Client: The target is a lipoyl-binding domain-containing protein from Lacticaseibacillus.

Target sequence: MADFWQRNDDKEVTLGLSADAQEKFGAIKFVDLPVVGTTLTVGETFMAVEAEKAVLDLESPVTGEVIAVNTAASEAPALLNSAQQSDNWVVTVKSA

Starting minibinder: QNKSKISLLEAAKKMKEALKEAGKDIDKVIEKFEKIMELTDFSGVMLKVFEKIKKEKKKDKEEAQRLLKSFAKNLFEVAKENQ

Backbone model:
């Protein structure tokens, strides 16, 4: 299934880790997130995860410019295993 | 022949020691981390994370310091789980 949930708010899309991804990955130990200003392209790798069950690159489900990043997850990757979308989000992207 | 010379657990312990020894001197902490990383096999994700921390130092040294502490903590947890 999809690795990301999406939340749309006007022309902004917030992406976060889906429950299926969290189960597939297990406890996340390291995460490499893009920086604000990065252009994402559908189907291209934009982040990477090292977790209990997997080490993998994740492809973007959207095209647009990154306008926000969950930098708290860079310090505390376990936030990405939370059930709360306020914790497990990764980026907000502005659609063209 | 380029095999790891120390375990991940020993690398994590050395990184914790480097944080204590260098204190708030982030350049010294980074230098010590780099030497430790030469002695063990780190994953590609770990390497990418460390490179981003070095870039963050140029923008926000306090944030980079917090990220270095978290890096060592998370490495220790990975190493303990592999026991």
């Amino acid at each position: 299934m999809a690795d990301f949930w999406q939340r749309n708010d006007d022309k902004e899309v917030t992406l976060g880790l889906s429950a299926d991804a969290q189960e597939k990955f297990g406890a996340i130990k390291f995460v490499d997130l893009p920086v604000v200003g990065t252009t994402l392209t559908v189907g291209e790798t934009f982040m990477a995860v090292e977790a209990e069950k997997a080490v993998l690159d994740l492809e973007s489900p959207v095209t647009g410019e990154v306008i926000a990043v969950n930098t708290a997850a860079s310090e505390a990757p376990a936030l990405l295993n939370s059930a709360q979308q306020s914790d497990n989000w990764v980026v907000t992207v502005k659609s063209a | 022949q380029n095999k790891s010379k120390i375990s991940l657990l020993e690398a994590a312990k050395k990184m914790k020691e480097a944080l204590k020894e260098a204190g708030k001197d982030i350049d010294k902490v980074i230098e010590k981390f780099e030497k430790i990383m030469e002695l063990t096999d780190f994953s590609g994700v770990m390497l990418k994370v460390f490179e981003k921390i070095k870039k963050e130092k140029k923008k926000d040294k306090e944030e980079a310091q917090r990220l270095l502490k978290s890096f060592a903590k998370n490495l220790f947890e990975v190493a303990k789980e592999n026991q």

Consultant: All structures and binding effects here are computed, not measured, and may be mistaken.

Client: Should mutating the binder's lysine 48 to glutamate be considered a gain of binding?

Consultant: No, it is predicted to lose binding heavily. Lys48, on helix 3, rests against target Asp32 and forms a salt bridge with target Asp57. Glutamate probably repels both, and no reliable bound pose emerges.

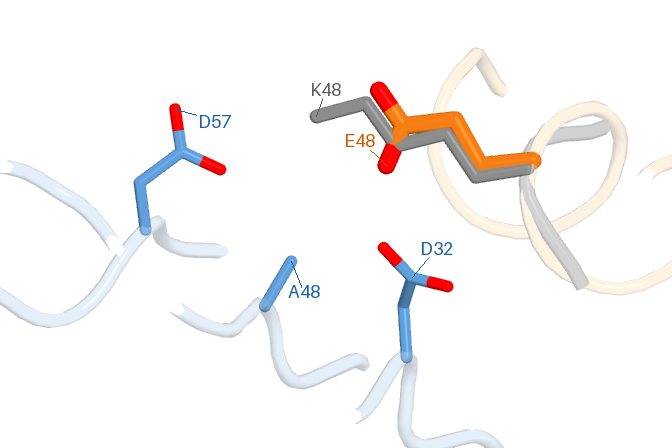
Lysine 48 to glutamate, overlaid on the earlier pose near target Asp32 and Asp57, with the old side chain gray, the new orange and target residues blue. Each close-up shows one of several predicted models, with close polar atoms joined by dashes; the text counts only contacts that most of the models share.

Client: Tell me whether lysine 52 to valine, arginine 66 to valine and asparagine 74 to tyrosine affect binding.

Consultant: They seem to: predicted binding weakens sharply. In the baseline, Lys52 pairs with target Asp32, while on helix 4 Arg66 touches target Glu75 and Asn74 hydrogen-bonds to the backbone of target Lys29. The variant has no dependable pose, and any of these mutations could be responsible.

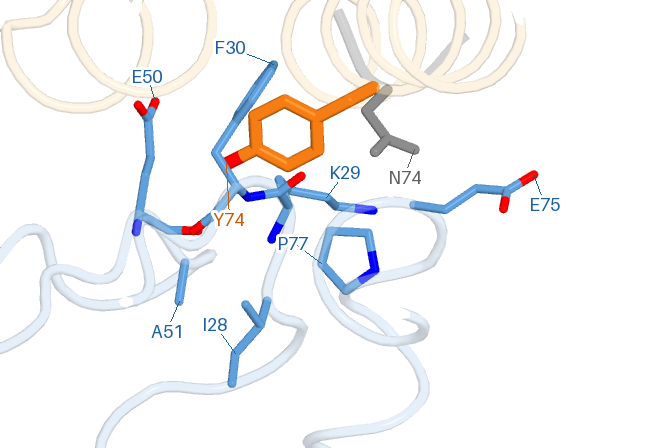
Asparagine 74 to tyrosine, overlaid on the earlier pose near target Lys29 and Phe30.

Client: Are valine 45 to tryptophan, leucine 75 to tyrosine and glutamate 77 to tyrosine expected to enhance or reduce affinity?

Consultant: They are expected to reduce it greatly. Val45, on helix 3, nestles against target Phe30, Ala48, Val49 and Glu50, where tryptophan may not fit. On helix 4, Leu75 grazes target Phe30 and Glu77 pairs with target Lys29. With all three replaced, the pose becomes uncertain.

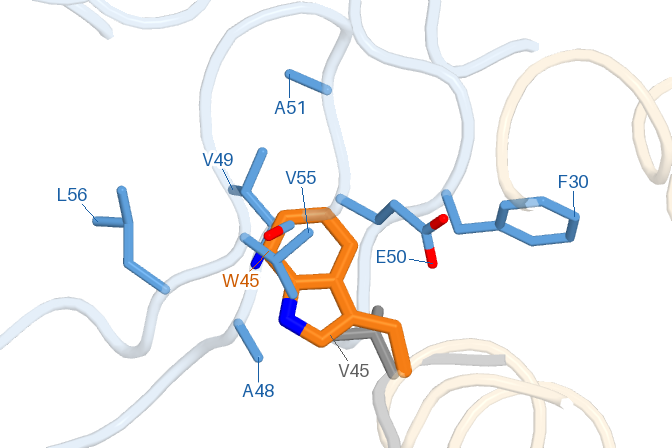
Valine 45 to tryptophan, overlaid on the earlier pose near target Phe30, Ala48, Val49 and Glu50.

Client: I'm curious whether leucine 75 to tyrosine alone holds the target more firmly than the baseline does.

Consultant: No, far less firmly in the prediction, with no convincing pose. Leucine's faint contact with target Phe30 hardly explains this; perhaps the ring disturbs the binder's own packing.

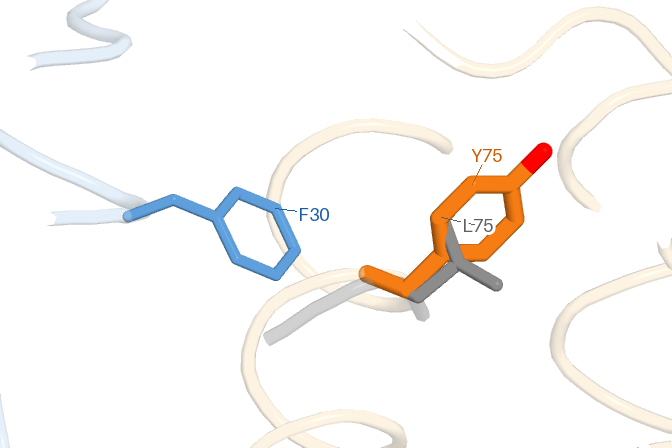
Leucine 75 to tyrosine, beside target Phe30.

Client: Does glutamate 77 to tyrosine, by itself, count as a gain of binding?

Consultant: No, it shows a large predicted loss and no settled pose. Uncharged tyrosine cannot keep the salt bridge to target Lys29, which suggests that this charge pair matters.

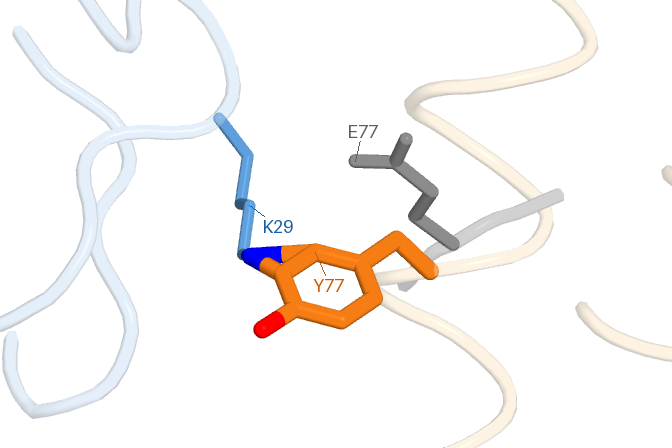
Glutamate 77 to tyrosine, beside target Lys29.

Client: Tell me whether serine 70 to asparagine affects binding.

Consultant: It seems to: modelled binding weakens greatly. Ser70, on helix 4, sits against target Glu75 and hydrogen-bonds to its backbone. Asparagine may be too large for so close an approach, and the pose is no longer reliable.

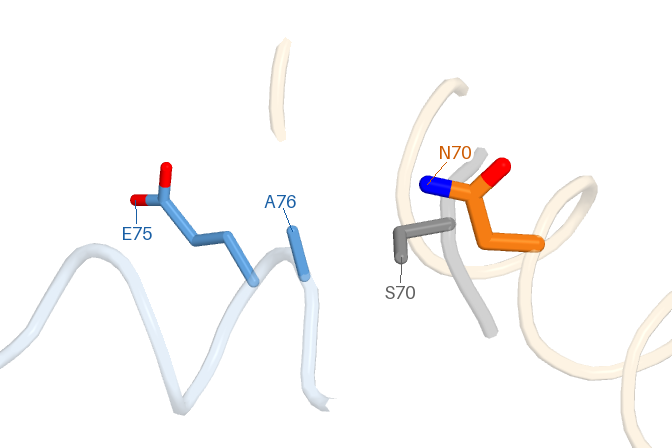
Serine 70 to asparagine, beside target Glu75 and Ala76.

Client: Should I expect leucine 67 to isoleucine, phenylalanine 71 to tyrosine and leucine 75 to isoleucine to raise or lower affinity?

Consultant: Expect them to lower it. Of these helix 4 residues, Tyr71 still meets target Phe30 and Ile75 now rests on it, but Ile67 loses leucine's contact with target Ser74 and Glu75. Helix 3 also gives up some packing, so the fit appears looser overall.

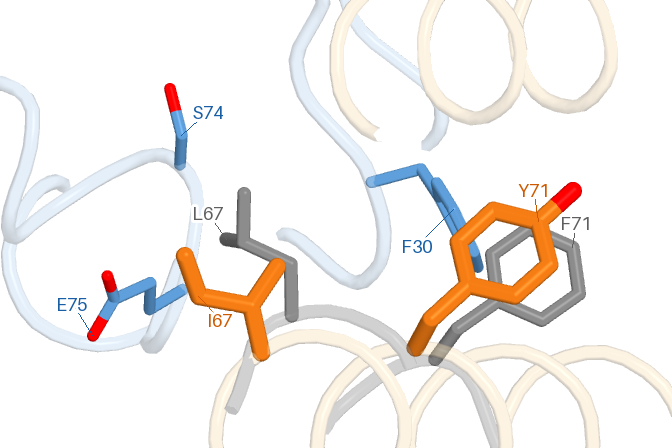
Leucine 67 to isoleucine and phenylalanine 71 to tyrosine, with target Phe30, Ser74 and Glu75.

Client: I wonder whether methionine 46 to glutamate, arginine 66 to leucine and glutamate 77 to methionine give a firmer hold.

Consultant: No, the computed hold is much weaker, without a credible pose. Met46, on helix 3, lies against target Phe30 and Glu50, an unwelcoming place for an acid. The step also removes the charges facing target Glu75 and Lys29, so the cause is unclear.

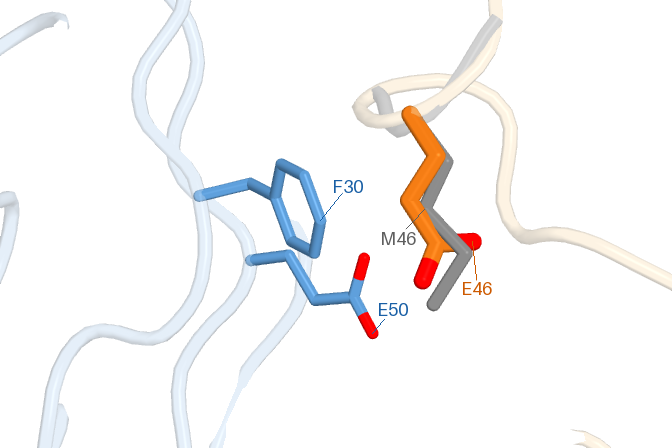
Methionine 46 to glutamate, beside target Phe30 and Glu50.

Client: Should lysine 48 to arginine, asparagine 74 to serine and asparagine 82 to arginine be considered a gain of binding?

Consultant: Yes, a large predicted gain, making this the new baseline. Arg48 forms salt bridges with both target Asp32 and Asp57, where lysine bridged only the latter. The binder's smaller Ser74 keeps the backbone hydrogen bond to target Lys29 and now packs against that residue as well as Phe30. At the end of helix 4, Arg82 pairs with target Glu50, whereas asparagine had no lasting contact. Binder Leu75 also settles onto target Phe30, though Val45 leaves it. Better charge matching and a closer fit are both plausible, and no single mutation can take the credit.

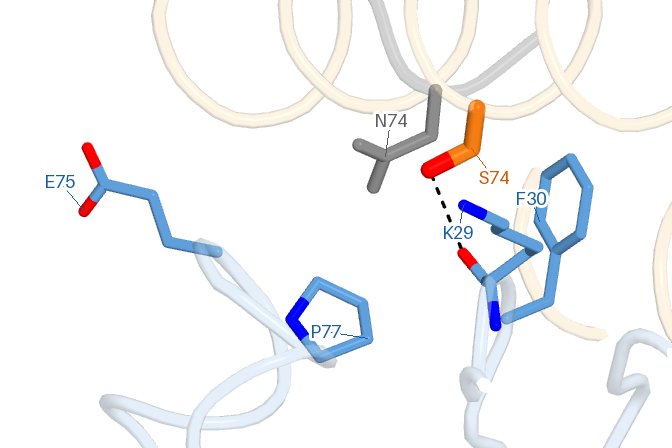
Asparagine 74 to serine, beside target Lys29 and Phe30.

Client: Tell me whether serine 43 to glycine, valine 45 to threonine and glutamate 77 to isoleucine change binding.

Consultant: They seem to: predicted binding falls steeply, and the pose is doubtful. Glycine lacks the hydroxyl with which the loop residue Ser43 hydrogen-bonds to target Glu50. Threonine makes the neighbouring Val45 contact more polar, and isoleucine cannot pair with target Lys29. Each could contribute.

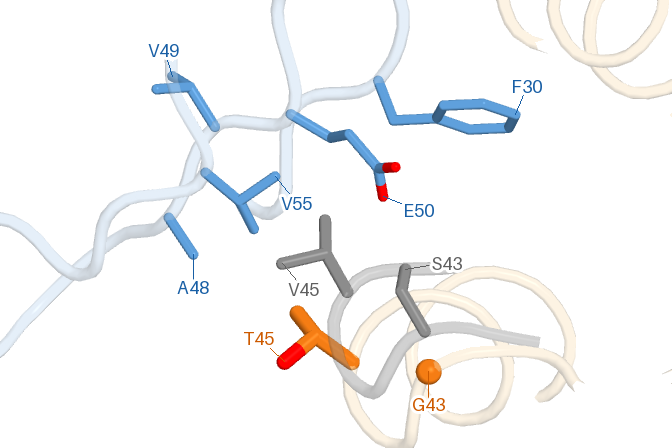
Valine 45 to threonine and serine 43 to glycine, overlaid on the earlier pose near target Val49 and Glu50.

Client: Are arginine 48 to leucine, leucine 67 to glycine and phenylalanine 71 to tyrosine expected to be affinity-enhancing or affinity-reducing?

Consultant: Expected to be strongly reducing, with no trustworthy pose. Leucine cannot bridge target Asp32 and Asp57, and glycine removes the side chain covering target Ser74 and Glu75. The hydroxyl added near target Phe30 cannot be judged separately.

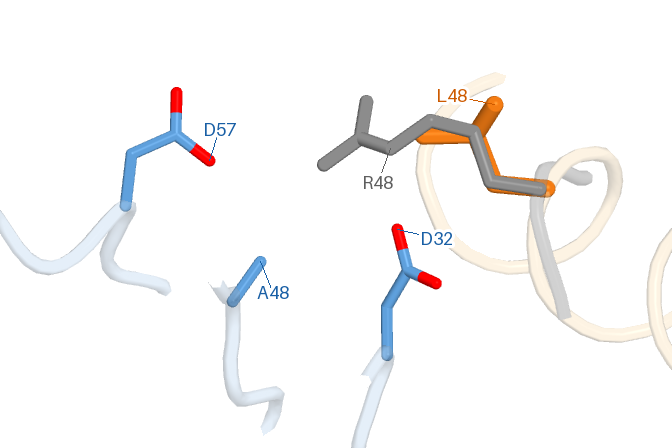
Arginine 48 to leucine, overlaid on the earlier pose near target Asp32 and Asp57.

Client: I'm curious whether arginine 48 to glutamine, glutamate 63 to isoleucine and serine 74 to glutamate bind the target more firmly.

Consultant: No, much less firmly as modelled, and the pose is unresolved. Replacing Glu63, on helix 4, removes an acid close to target Glu75. But glutamine forfeits the salt bridges of Arg48, and glutamate may crowd the spot where serine meets target Lys29 and Phe30.

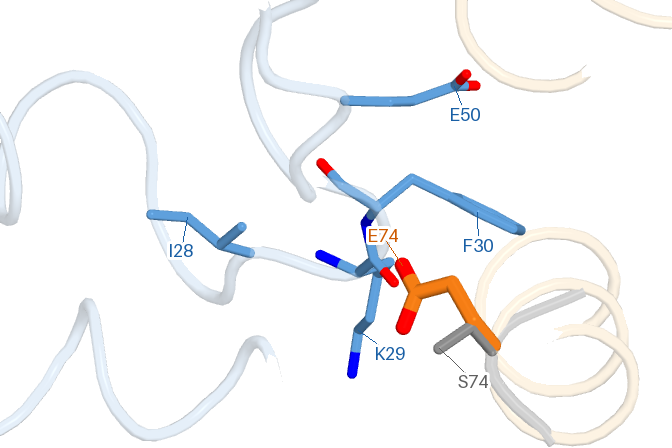
Serine 74 to glutamate, overlaid on the earlier pose near target Lys29 and Phe30.

Client: Is leucine 75 to isoleucine, alone, a gain-of-binding mutation?

Consultant: No, it loses a great deal of predicted binding, along with a clear pose. Leu75 packs against target Phe30 in this baseline, and branching nearer the backbone may spoil that fit. Yet isoleucine reached that ring in an earlier combination, so the contacts do not fully explain it.

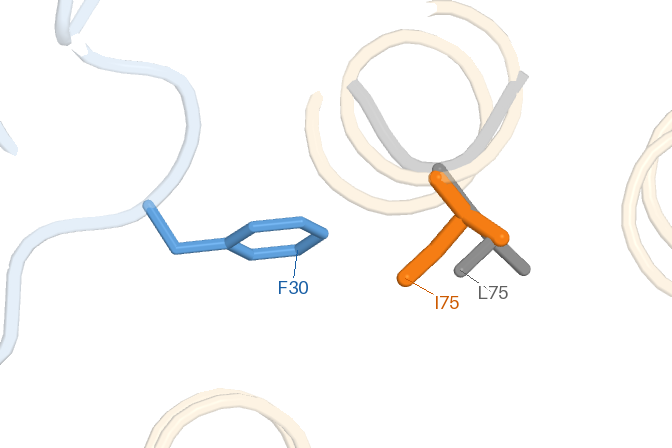
Leucine 75 to isoleucine, overlaid on the earlier pose near target Phe30.

Client: Tell me whether leucine 75 to isoleucine, glutamate 77 to alanine and glutamate 81 to tyrosine affect binding.

Consultant: They seem to: computed binding is far weaker, with no dependable pose. Tyrosine removes an acid on helix 4 near target Glu52, but alanine drops the salt bridge to target Lys29. Ile75 alone already causes a large predicted loss, so this says little about the others.

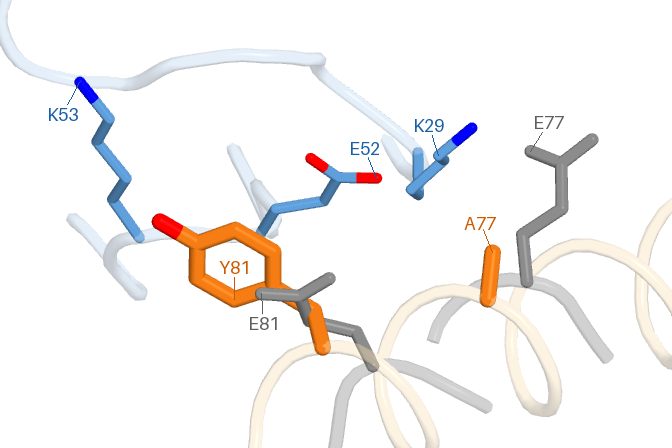
Glutamate 81 to tyrosine and glutamate 77 to alanine, with target Lys29 and Glu52.

Client: Would lysine 52 to arginine, glutamate 63 to glutamine and leucine 67 to tyrosine be expected to enhance or reduce affinity?

Consultant: They are expected to reduce it. Arg52 keeps the salt bridge to target Asp32 but lacks the hydrogen bond that lysine makes to the backbone of target Leu33 in this baseline. Gln63 only brushes target Glu75, and Tyr67 keeps leucine's partners. The missing bond is one possible cause.

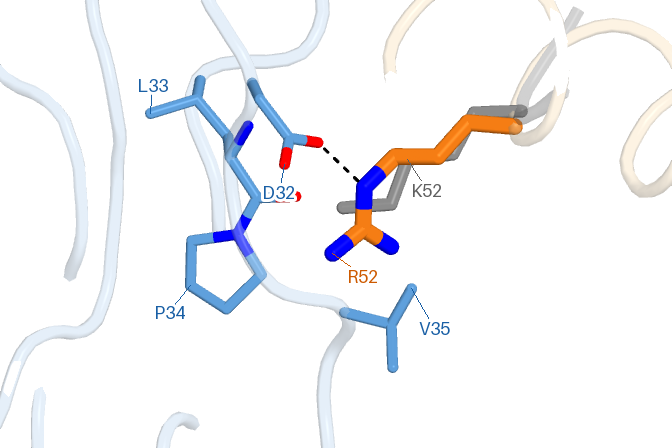
Lysine 52 to arginine, beside target Asp32 and Leu33.

Client: I'd like to know whether glutamate 63 to arginine holds the target more firmly than the baseline does.

Consultant: Yes, more firmly in the prediction, and it becomes the baseline. Glutamate put a negative charge near target Glu75. Arginine instead packs against that residue, forms a salt bridge with it and hydrogen-bonds to the backbone of target Thr71. Turning repulsion into attraction likely explains the gain.

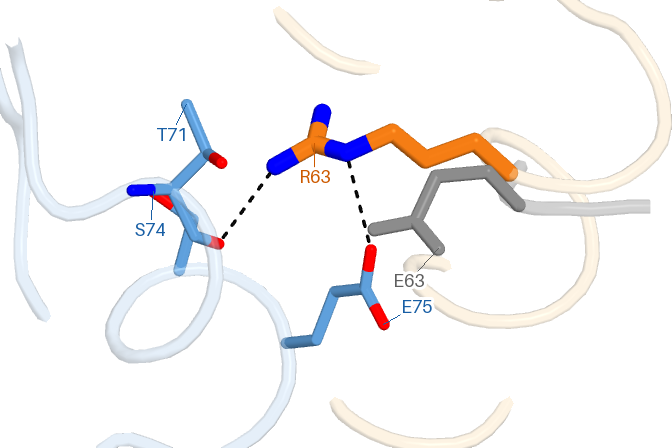
Glutamate 63 to arginine, with target Thr71, Ser74 and Glu75.

Client: Should arginine 48 to valine, arginine 63 to aspartate and glutamate 77 to aspartate be considered a gain of binding?

Consultant: No, the predicted loss is severe and the pose uncertain. Valine cannot pair with target Asp32 or Asp57, and Asp63 again sets an acid near target Glu75. Asp77 keeps its charge but may be too short for target Lys29.

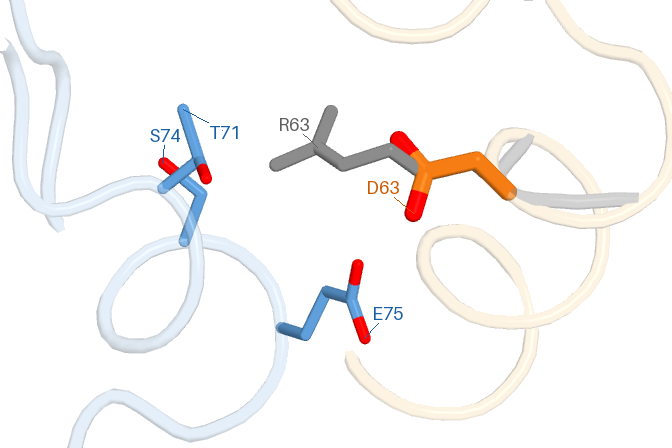
Arginine 63 to aspartate, overlaid on the earlier pose near target Thr71 and Glu75.

Client: Tell me whether methionine 46 to leucine affects binding.

Consultant: It seems to: modelled binding weakens greatly. Leucine still touches target Phe30 and Glu50, while binder Val45 shifts from target Val49 to Ala48. Such small differences do not account for so large a drop.

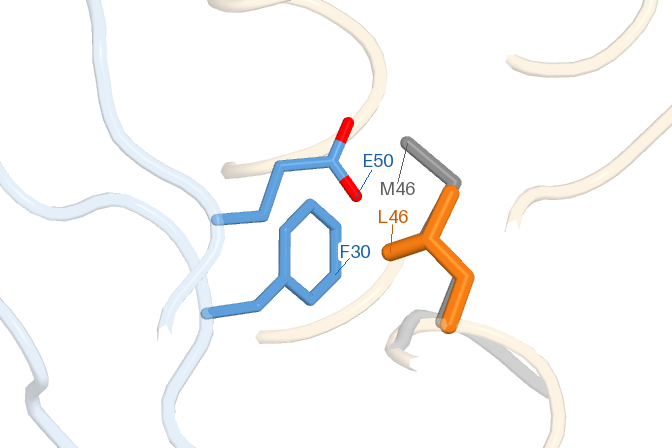
Methionine 46 to leucine, beside target Phe30 and Glu50.

Client: Are lysine 32 to isoleucine, serine 43 to threonine and glutamate 81 to leucine expected to enhance or reduce affinity?

Consultant: They are expected to enhance it, and all three are kept. Thr43 preserves the hydrogen bond to target Glu50 and adds packing against it. Leu81 gives up a salt bridge to target Lys29 but rests on target Glu52, which glutamate probably repelled. Binder position 32, on helix 2, has no lasting target contact either way, and Lys52 loses some packing on target Asp32. Their separate contributions are unknown.

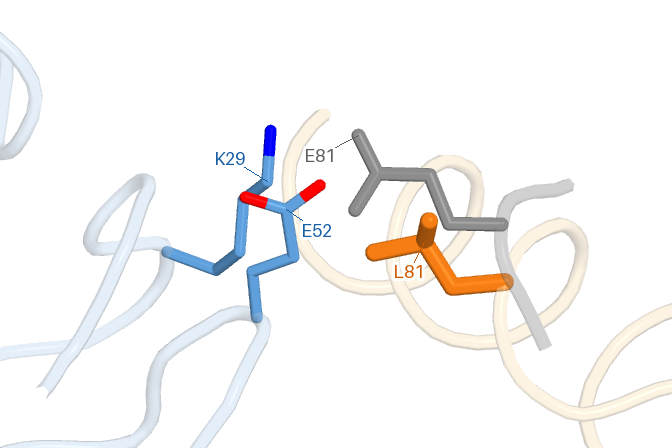
Glutamate 81 to leucine, with target Lys29 and Glu52.

Client: Which design comes out best?

Consultant: That one, with a confidently modelled interface and far better predicted binding than the start. It carries the new residues Ile32, Thr43, Arg48, Arg63, Ser74, Leu81 and Arg82.

Final sequence: QNKSKISLLEAAKKMKEALKEAGKDIDKVIEIFEKIMELTDFTGVMLRVFEKIKKEKKKDKERAQRLLKSFAKSLFEVAKLRQ

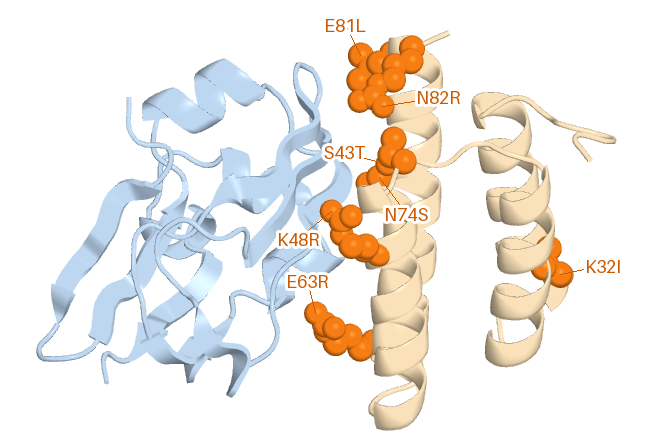
The final complex, with the target pale blue, the binder pale orange and side chains that differ from the start as orange spheres.

Client: What does this target want from a binder?

Consultant: The predictions favor a hydrophobic centre ringed by complementary charges. Binder Met46, Val49, Phe71, Leu75 and Val78 gather around target Phe30, with Val45 and Leu67 packing on either side. Positive side chains suit the target's acids: Arg48 for Asp32 and Asp57, Lys52 for Asp32, Arg63 and Arg66 for Glu75, and Arg82 for Glu50. Target Lys29 calls for glutamate at binder position 77.

Small hydroxyl side chains are favored at binder positions 70 and 74, which bond to the target's backbone, and at 43, facing target Glu50. The predictions argue against acids at binder positions 48 and 63, and possibly 81, and against enlarging Ser70 or removing the charge of Glu77. Even conservative replacements of Met46 or Leu75 are predicted to cost a great deal.